Edits to a minibinder against regulatory protein RecX

The target was regulatory protein RecX from unclassified Candidatus Omnitrophota, possibly a single domain of it.

Target sequence: MTENENKASQFKQGYLYAVRLLTASKKSGEQLKKRLLDRGYGCELSEQILIQLQKQHLIDDEKLARDTALWAIEAKRFGRNRIAVELKKRGIAKKLVEDVLTSIDEVKERDTALNLGRDRWNRLKLVPLAKKQKRTYDYLVRRGFGFNLSREIIDDLRQESFENPRT

Starting binder sequence: DEEEELTAILRRAIRLYRSGDPGNEDEIVALLAKALGIFQRMASSSSSSRRSRRRMRANRKRLLSLNRAALDDDDDD

Modelled complex:
Amino acid sequence: MTENENKASQFKQGYLYAVRLLTASKKSGEQLKKRLLDRGYGCELSEQILIQLQKQHLIDDEKLARDTALWAIEAKRFGRNRIAVELKKRGIAKKLVEDVLTSIDEVKERDTALNLGRDRWNRLKLVPLAKKQKRTYDYLVRRGFGFNLSREIIDDLRQESFENPRT
Amino acid sequence: DEEEELTAILRRAIRLYRSGDPGNEDEIVALLAKALGIFQRMASSSSSSRRSRRRMRANRKRLLSLNRAALDDDDDD
Repeated sequence: MTENENKASQFKQGYLYAVRLLTASKKSGEQLKKRLLDRGYGCELSEQILIQLQKQHLIDDEKLARDTALWAIEAKRFGRNRIAVELKKRGIAKKLVEDVLTSIDEVKERDTALNLGRDRWNRLKLVPLAKKQKRTYDYLVRRGFGFNLSREIIDDLRQESFENPRT
Repeated sequence: DEEEELTAILRRAIRLYRSGDPGNEDEIVALLAKALGIFQRMASSSSSSRRSRRRMRANRKRLLSLNRAALDDDDDD
């Protein structure tokens, strides 16, 4: 087998392997590249396979990033920092992660944080105020809401309690 | 419709594979890639009936099985 025939055969095999991986589940370009490299196809051939798959729209990191972010927001009610973690786990490039985070509806994110914070706050009504503030703040941060936003929510909830002690 | 197209593509790929002619390899690979594209679009559809989901799982298994046979290799981890 000539070197050109061997390279052509390896491309077809690697391409077919990539199609199998994509049939099993959606993958980012980086995830797929790592699988191709681990299988032994080498960097140049793996990159050629990825280019072909992108051209055919069989991988689409932008769509994967948007779908992942939507899931994180709607199903998990995560804040932007947790969304960034989920996107990075999927191998989404830093620039695209930043683009997705920039597109997040800040009003909706704040409403989600406020509703989650209020629910937590109300379950802690027998707890001294200082502990209630800390526990609710830590909860919001763990869910991925920013420090400034989480602090603003705590300030709002404290003000609500002062004006209406039963809430 | 896309389900009929997917079925036709898989039938053609199976016929070419069963013929045993190595000259068909390029066409089989192209058909499997086309089938994947159709499958991905169908999986993105908002249809969520129990019958539709069962068909989608069956189509995925058929596509994986044919891909494995064409590659003549172990399953992916």

All structures and effects on binding described here were computed, and are presumably reasonable estimates, but none was measured.

Trial 1. S44→D + L63→S + D75→Q was applied to the starting binder, the first parent (the best design so far). L63, in helix 3, rested against target T23, while S44 in helix 2 only grazed target K26 and K63, and D75 in the acidic tail grazed target R20. Relative to the parent, predicted binding deteriorated sharply. The variant could not be placed reliably on the target. Serine is too small and polar to replace the nonpolar surface of leucine, which made L63→S a plausible cause, but the three edits were not separated.

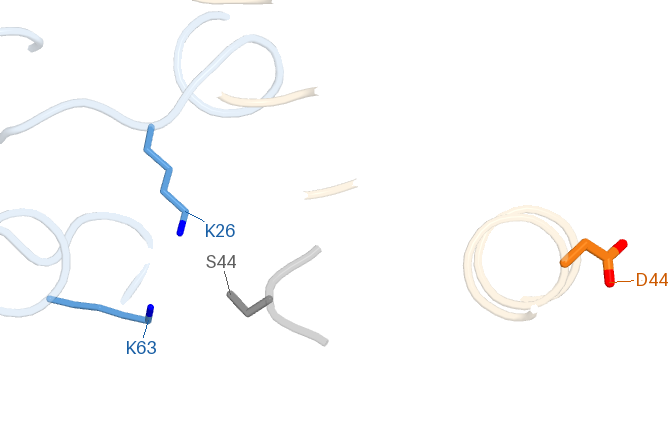
S44→D near target K26 and K63, with the old side chain in gray, the new one in orange and target residues in blue. These views use one predicted model apiece and draw its polar contacts as dashes; a bond that most other predictions lack is treated as absent in the text.

Trial 2. The edit was D73→N, in the binder's tail, where the aspartate formed a salt bridge with target R39. The variant was predicted to be a better binder than the parent, and it became the new parent. N73 made no lasting contact with the target. Binder D76 also lost its hydrogen bond and packing with target Y17 and its salt bridge with target R35. These losses did not explain the gain, although they suggested that the charge pairs of the tail were dispensable.

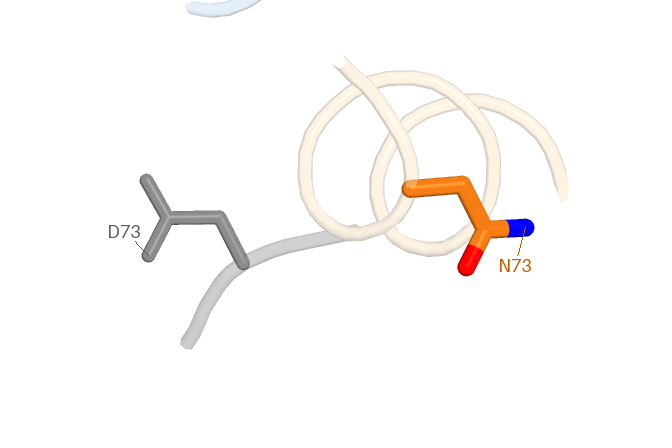
D73→N, with no target residue near enough to be drawn.

Trial 3. R60→T replaced a helix 3 arginine that lay against target T23 and hydrogen-bonded to the backbone of target A24. On this prediction, the edit would make binding much weaker. No dependable arrangement of the complex emerged. Threonine probably could not reach the target backbone as the long arginine side chain did, and its branching near the main chain is also less suited to a helix.

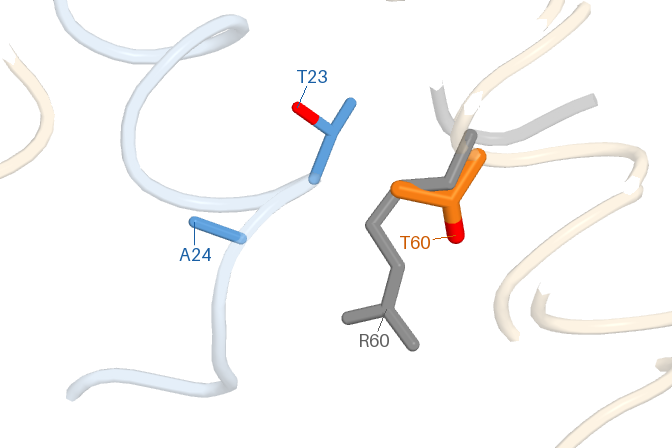
R60→T with target T23 and A24.

Trial 4. L63→Q changed only the helix 3 leucine that contacted target T23. The variant behaved in the model as a severely compromised binder, with no well-defined position on the target. Glutamine is close to leucine in size but ends in a polar amide. The result therefore suggested that the site needed nonpolar character, whether to cover the methyl group of target T23 or to hold the binder's own helices together.

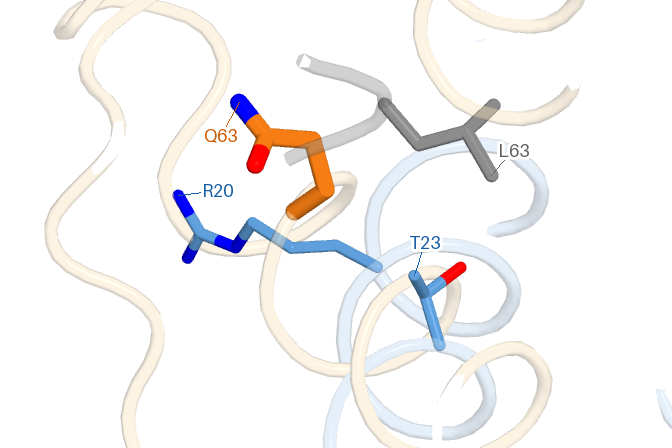
L63→Q with target R20 and T23.

Trial 5. E25→A + L36→Q + L63→I altered both contacting helices. In helix 2, E25 lay along target K12 and formed a salt bridge with it, and L36 sat among target V19, L22, T23 and L58; in helix 3, L63 met target T23. With these edits, the binder was expected to bind far less tightly. Its placement became uncertain. An amide in the largely hydrophobic patch around L36 was a likely liability, but the missing charge pair or the different shape of isoleucine could also have contributed.

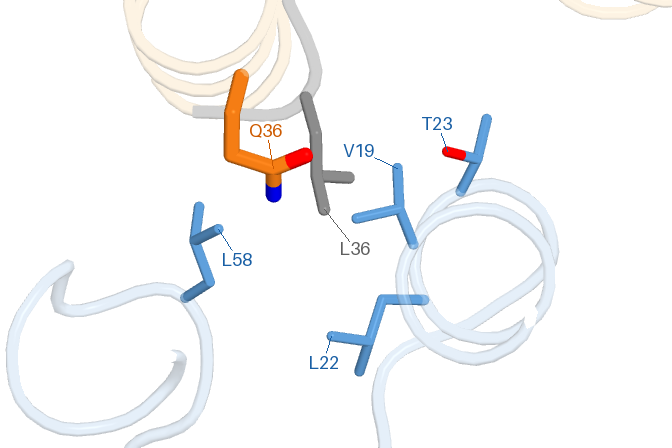
L36→Q with target V19, L22, T23 and L58.

Trial 6. The edits were L6→I + L63→Q + L71→Y. L6, in helix 1, had no consistent contact with the target, whereas L63 touched target T23 and L71, late in helix 3, touched target Q13 and Y17. The variant's predicted affinity sank far below the parent's, and no credible complex was obtained. Since L63→Q alone had done the same in trial 4, the result said little about the other two edits, except that they did not compensate.

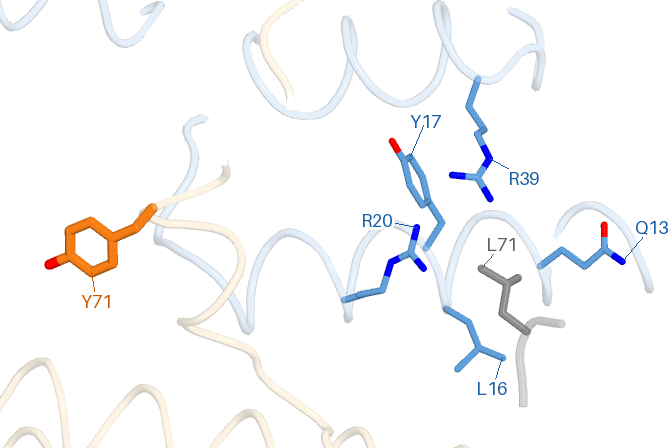
L71→Y with target Q13, L16, Y17, R20 and R39.

Trial 7. L71→Y was next examined alone, replacing the leucine that lay against target Q13 and Y17. Modelled binding deteriorated relative to the parent. Y71 kept those contacts and added hydrogen bonds to target R39 and Y41, while binder V29 lost contact with target K12. The larger ring may have shifted the binder slightly, at a cost to helix 2. Hydrogen bonds at an exposed edge compete with water and may have returned too little to offset this.

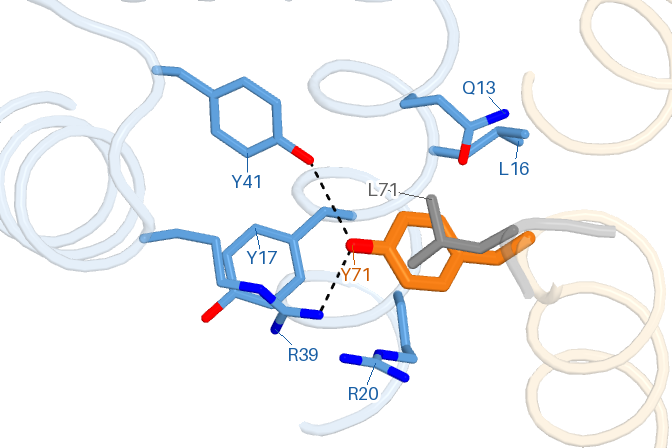
L71→Y with target Q13, L16, Y17, R20, R39 and Y41.

Trial 8. Q40→F replaced a helix 2 glutamine that hydrogen-bonded to the backbone of L58, in a target loop. The variant was predicted to be a much worse binder than the parent. The model found no trustworthy binding position for it. Phenylalanine cannot make that hydrogen bond, and its rigid ring may have crowded the loop. Although target L58 has a hydrophobic side chain, its backbone apparently called for a polar partner.

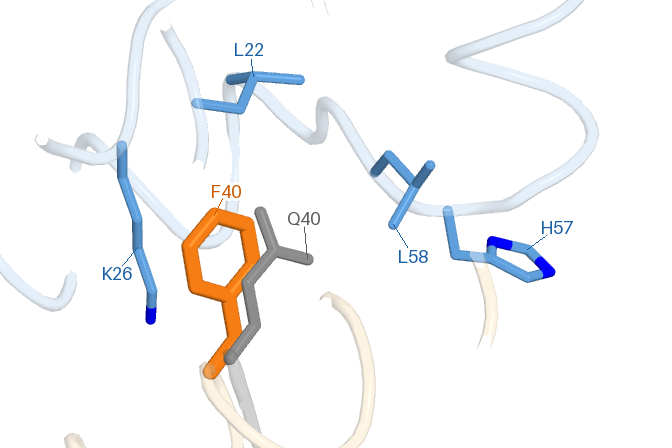
Q40→F with target L22, K26, H57 and L58.

Trial 9. The edits were Q40→F + A43→G + L71→Y. In the parent, Q40 bonded to the backbone of target L58, A43 in helix 2 made no regular target contact, and L71 adjoined target Q13 and Y17. On this prediction, the combination would make binding much weaker. The docking was again unresolved. Both aromatic edits had been unfavorable singly, and Q40→F was enough to account for the size of the decline, so any cost of glycine in the helix could not be judged.

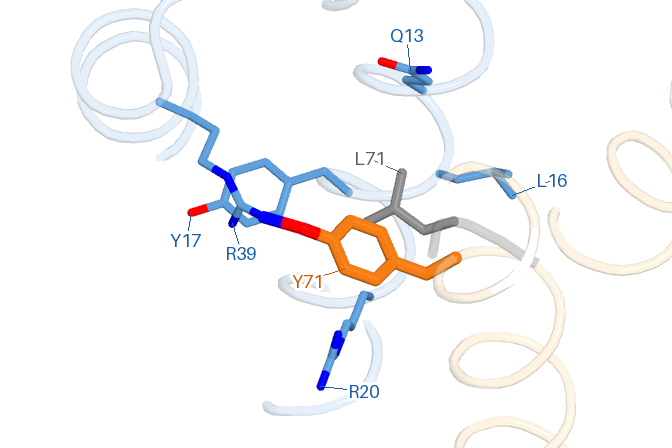
L71→Y, one of this trial's edits, with target Q13, L16, Y17, R20 and R39.

Trial 10. L64→A shortened a helix 3 leucine that lay across target R20 and T23. The variant behaved computationally as a badly compromised binder and had no settled orientation on the target. Alanine is nonpolar and favors helices, so the likely problem was lost volume. A single methyl group could not cover target T23 and the aliphatic part of target R20 as leucine had.

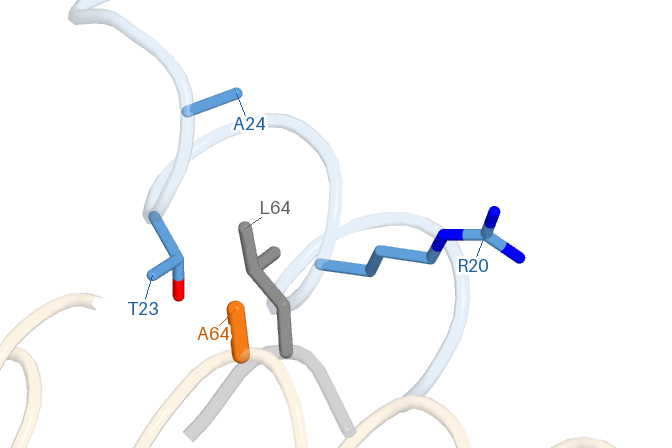
L64→A with target R20, T23 and A24.

Trial 11. The edits were L32→N + Q40→S + D75→V. L32, in helix 2, lightly brushed target L16 and V19, Q40 hydrogen-bonded to the backbone of target L58, and D75 had no persistent partner on the target. With these edits, the binder was expected to bind much less tightly. No reliable complex was predicted. Serine was probably too short to reach the target loop, and asparagine brought a polar group into hydrophobic surroundings, but neither effect was isolated.

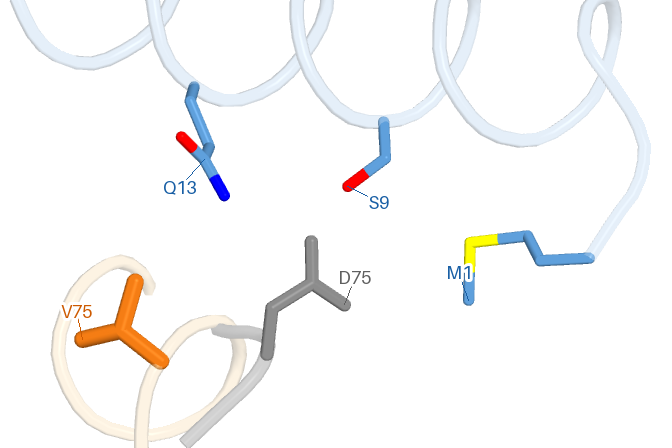
D75→V with target M1, S9 and Q13.

Trial 12. E25→N + A33→G + L63→N affected the binder's salt bridge and packing with target K12 (E25), its contact with the ring of target Y15 (A33, in helix 2) and its contact with target T23 (L63). The variant's computed affinity fell far below the parent's, and its position on the target was indeterminate. The edits removed a charge, a helix-stabilizing methyl group and a hydrophobic side chain at once. Any of these could have mattered, and the last resembled the polar replacement in trial 4.

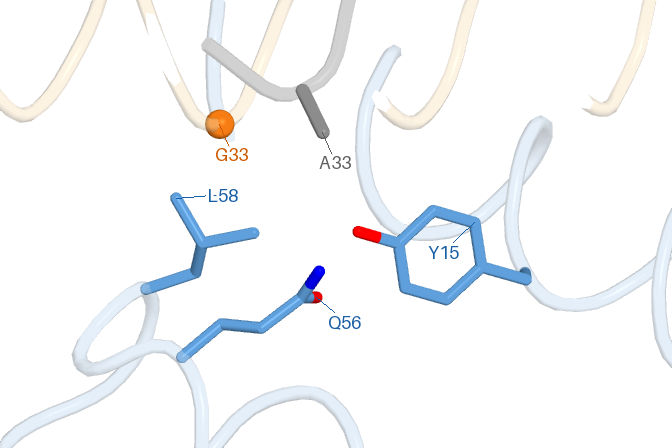
A33→G with target Y15, Q56 and L58.

Trial 13. K34→R exchanged a helix 2 lysine that had no sustained contact with the target. Predicted binding persisted essentially unchanged, and the parent was retained. R34 did not engage the target either. A swap between two long, positively charged side chains outside the interface presumably left both the fold and the binding surface intact.

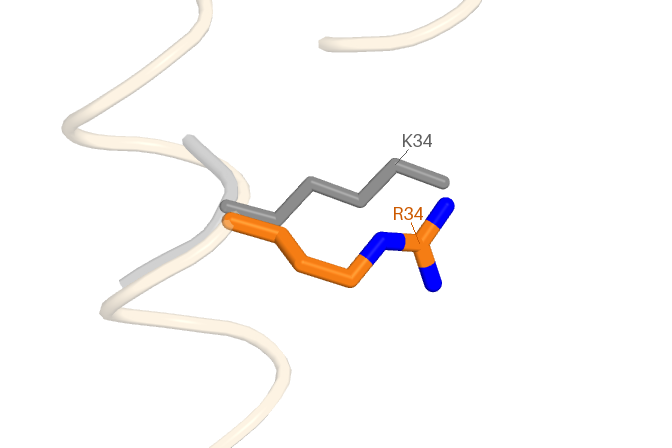
K34→R, with no target residue within drawing range.

Trial 14. N67→A replaced a helix 3 asparagine that hydrogen-bonded to the backbone of target L16 and lay against target R20. The variant was modelled as a better binder than the parent and was carried forward, now holding D73→N + N67→A. A67 gave up the hydrogen bond but stayed against target R20, and the packing of binder R60 moved from target T23 to A24. Alanine favors a helix more than asparagine does, and its small side chain may have let helix 3 seat more comfortably. The lost bond was perhaps worth little, because the backbone of target L16 would already be hydrogen-bonded within its own helix.

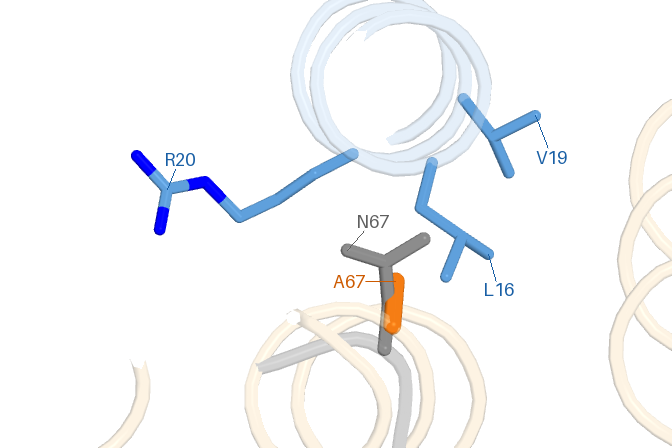
N67→A with target L16, V19 and R20.

Trial 15. The edits were Q40→M + A67→H + A70→D. Q40 now both touched target L58 and bonded to its backbone, A67 met target R20, and A70 in helix 3 just reached target L16. On this prediction, the edits would make binding far weaker. The model gave no convincing placement. Methionine lacked the amide for the backbone bond, histidine may have been too bulky at position 67, and aspartate put a charge beside a target leucine. Their separate contributions remained unknown.

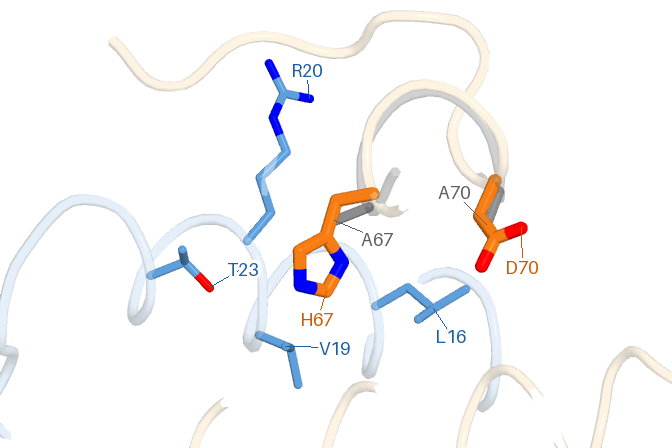
A67→H + A70→D with target L16, V19, R20 and T23.

Trial 16. L63→Q was applied to the parent carrying A67, in which L63 still rested on target T23. The variant behaved in the prediction as a greatly compromised binder, without a dependable bound position. The agreement with trial 4 suggested that the preference for leucine over a polar side chain of similar size held whether position 67 was asparagine or alanine.

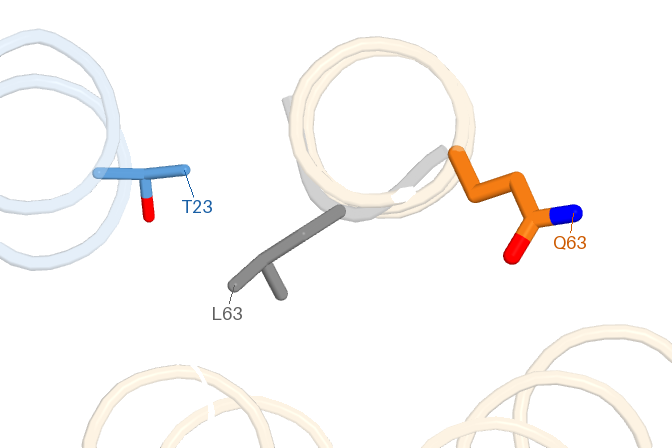
L63→Q with target T23.

Trial 17. A67→G + A70→V + D72→Y changed the end of helix 3, where A67 contacted target R20, A70 skimmed target L16 and D72 had no stable target contact. With these edits, the binder was expected to bind less tightly. G67 only grazed target L16 and R20, V70 settled against target L16, and Y72 hydrogen-bonded to target R39, while binder V29 lost its contact with target L16. The new contacts possibly failed to offset the looser fit at position 67 and the lower helix propensity of glycine and valine, though no single edit could be held responsible.

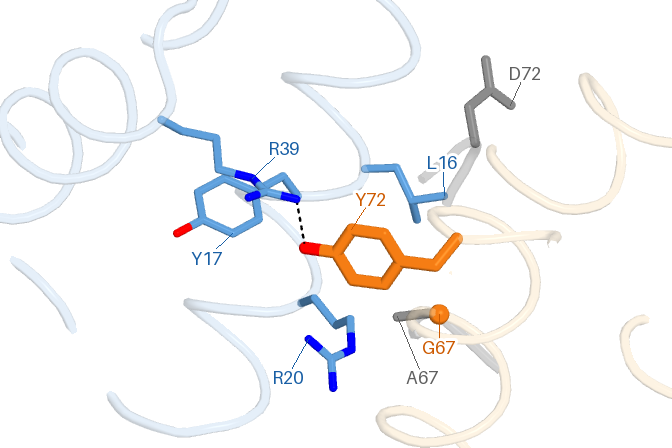
A67→G + D72→Y with target L16, Y17, R20 and R39.

Trial 18. The edits were I9→V + V29→I + M56→L. V29, in helix 2, lay against target K12, Y15 and L16, whereas I9 in helix 1 and M56 in helix 3 had no regular contact with the target. The variant's predicted affinity rose above the parent's, and all three edits were kept. I29 touched the same target residues as valine had, and V9 and L56 stayed out of the interface. Binder E25 no longer packed against target K12 but kept its salt bridge. The extra carbon of isoleucine may have filled the site more fully, but the other two edits could equally have helped through the binder's own fold.

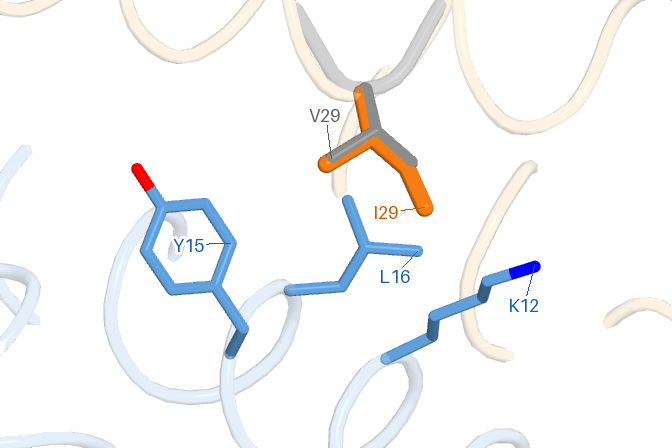
V29→I with target K12, Y15 and L16.

The best design overall was that of trial 18, which differed from the start by I9→V + V29→I + M56→L + N67→A + D73→N. It was predicted to bind far better than the starting design, and its interface was modelled with confidence.

Final binder sequence: DEEEELTAVLRRAIRLYRSGDPGNEDEIIALLAKALGIFQRMASSSSSSRRSRRRLRANRKRLLSLARAALDNDDDD

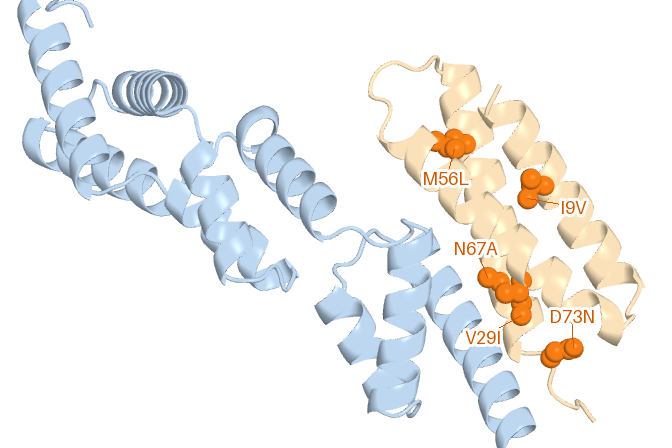
The whole final complex, with the target in pale blue, the binder in pale orange and the side chains that differ from the start as orange spheres.

The predictions favored a binder that laid helices 2 and 3 along the target helix running from K12 to A24, with a mostly nonpolar contact face. In helix 2, this meant a branched hydrophobic residue at position 29 against target K12, Y15 and L16, alanine at 33 against target Y15, and leucine at 36 among target V19, L22, T23 and L58, while acidic E25 and D26 paired with target K12. These positions were changed only in combination or not at all, so their individual importance was less certain. Single edits gave firmer support in helix 3, favoring leucines at 63 and 64 over target T23 and R20, a small helix-forming alanine at 67 beside target R20, and leucine over tyrosine at 71 against target Q13 and Y17. They also favored long polar side chains able to reach the target backbone, namely Q40 at target L58 and R60 at target T23 and A24.

The predictions argued against a polar residue at binder position 63, shortening the side chain at 60 or 64, and an aromatic ring at 40 or 71. They gave no support to pursuing polar contacts at the rim, since both variants that gained a hydrogen bond to target R39 fared worse and the one that gave up a salt bridge to it fared better. What they favored was close nonpolar packing, flanked by the backbone hydrogen bonds from binder Q40 and R60.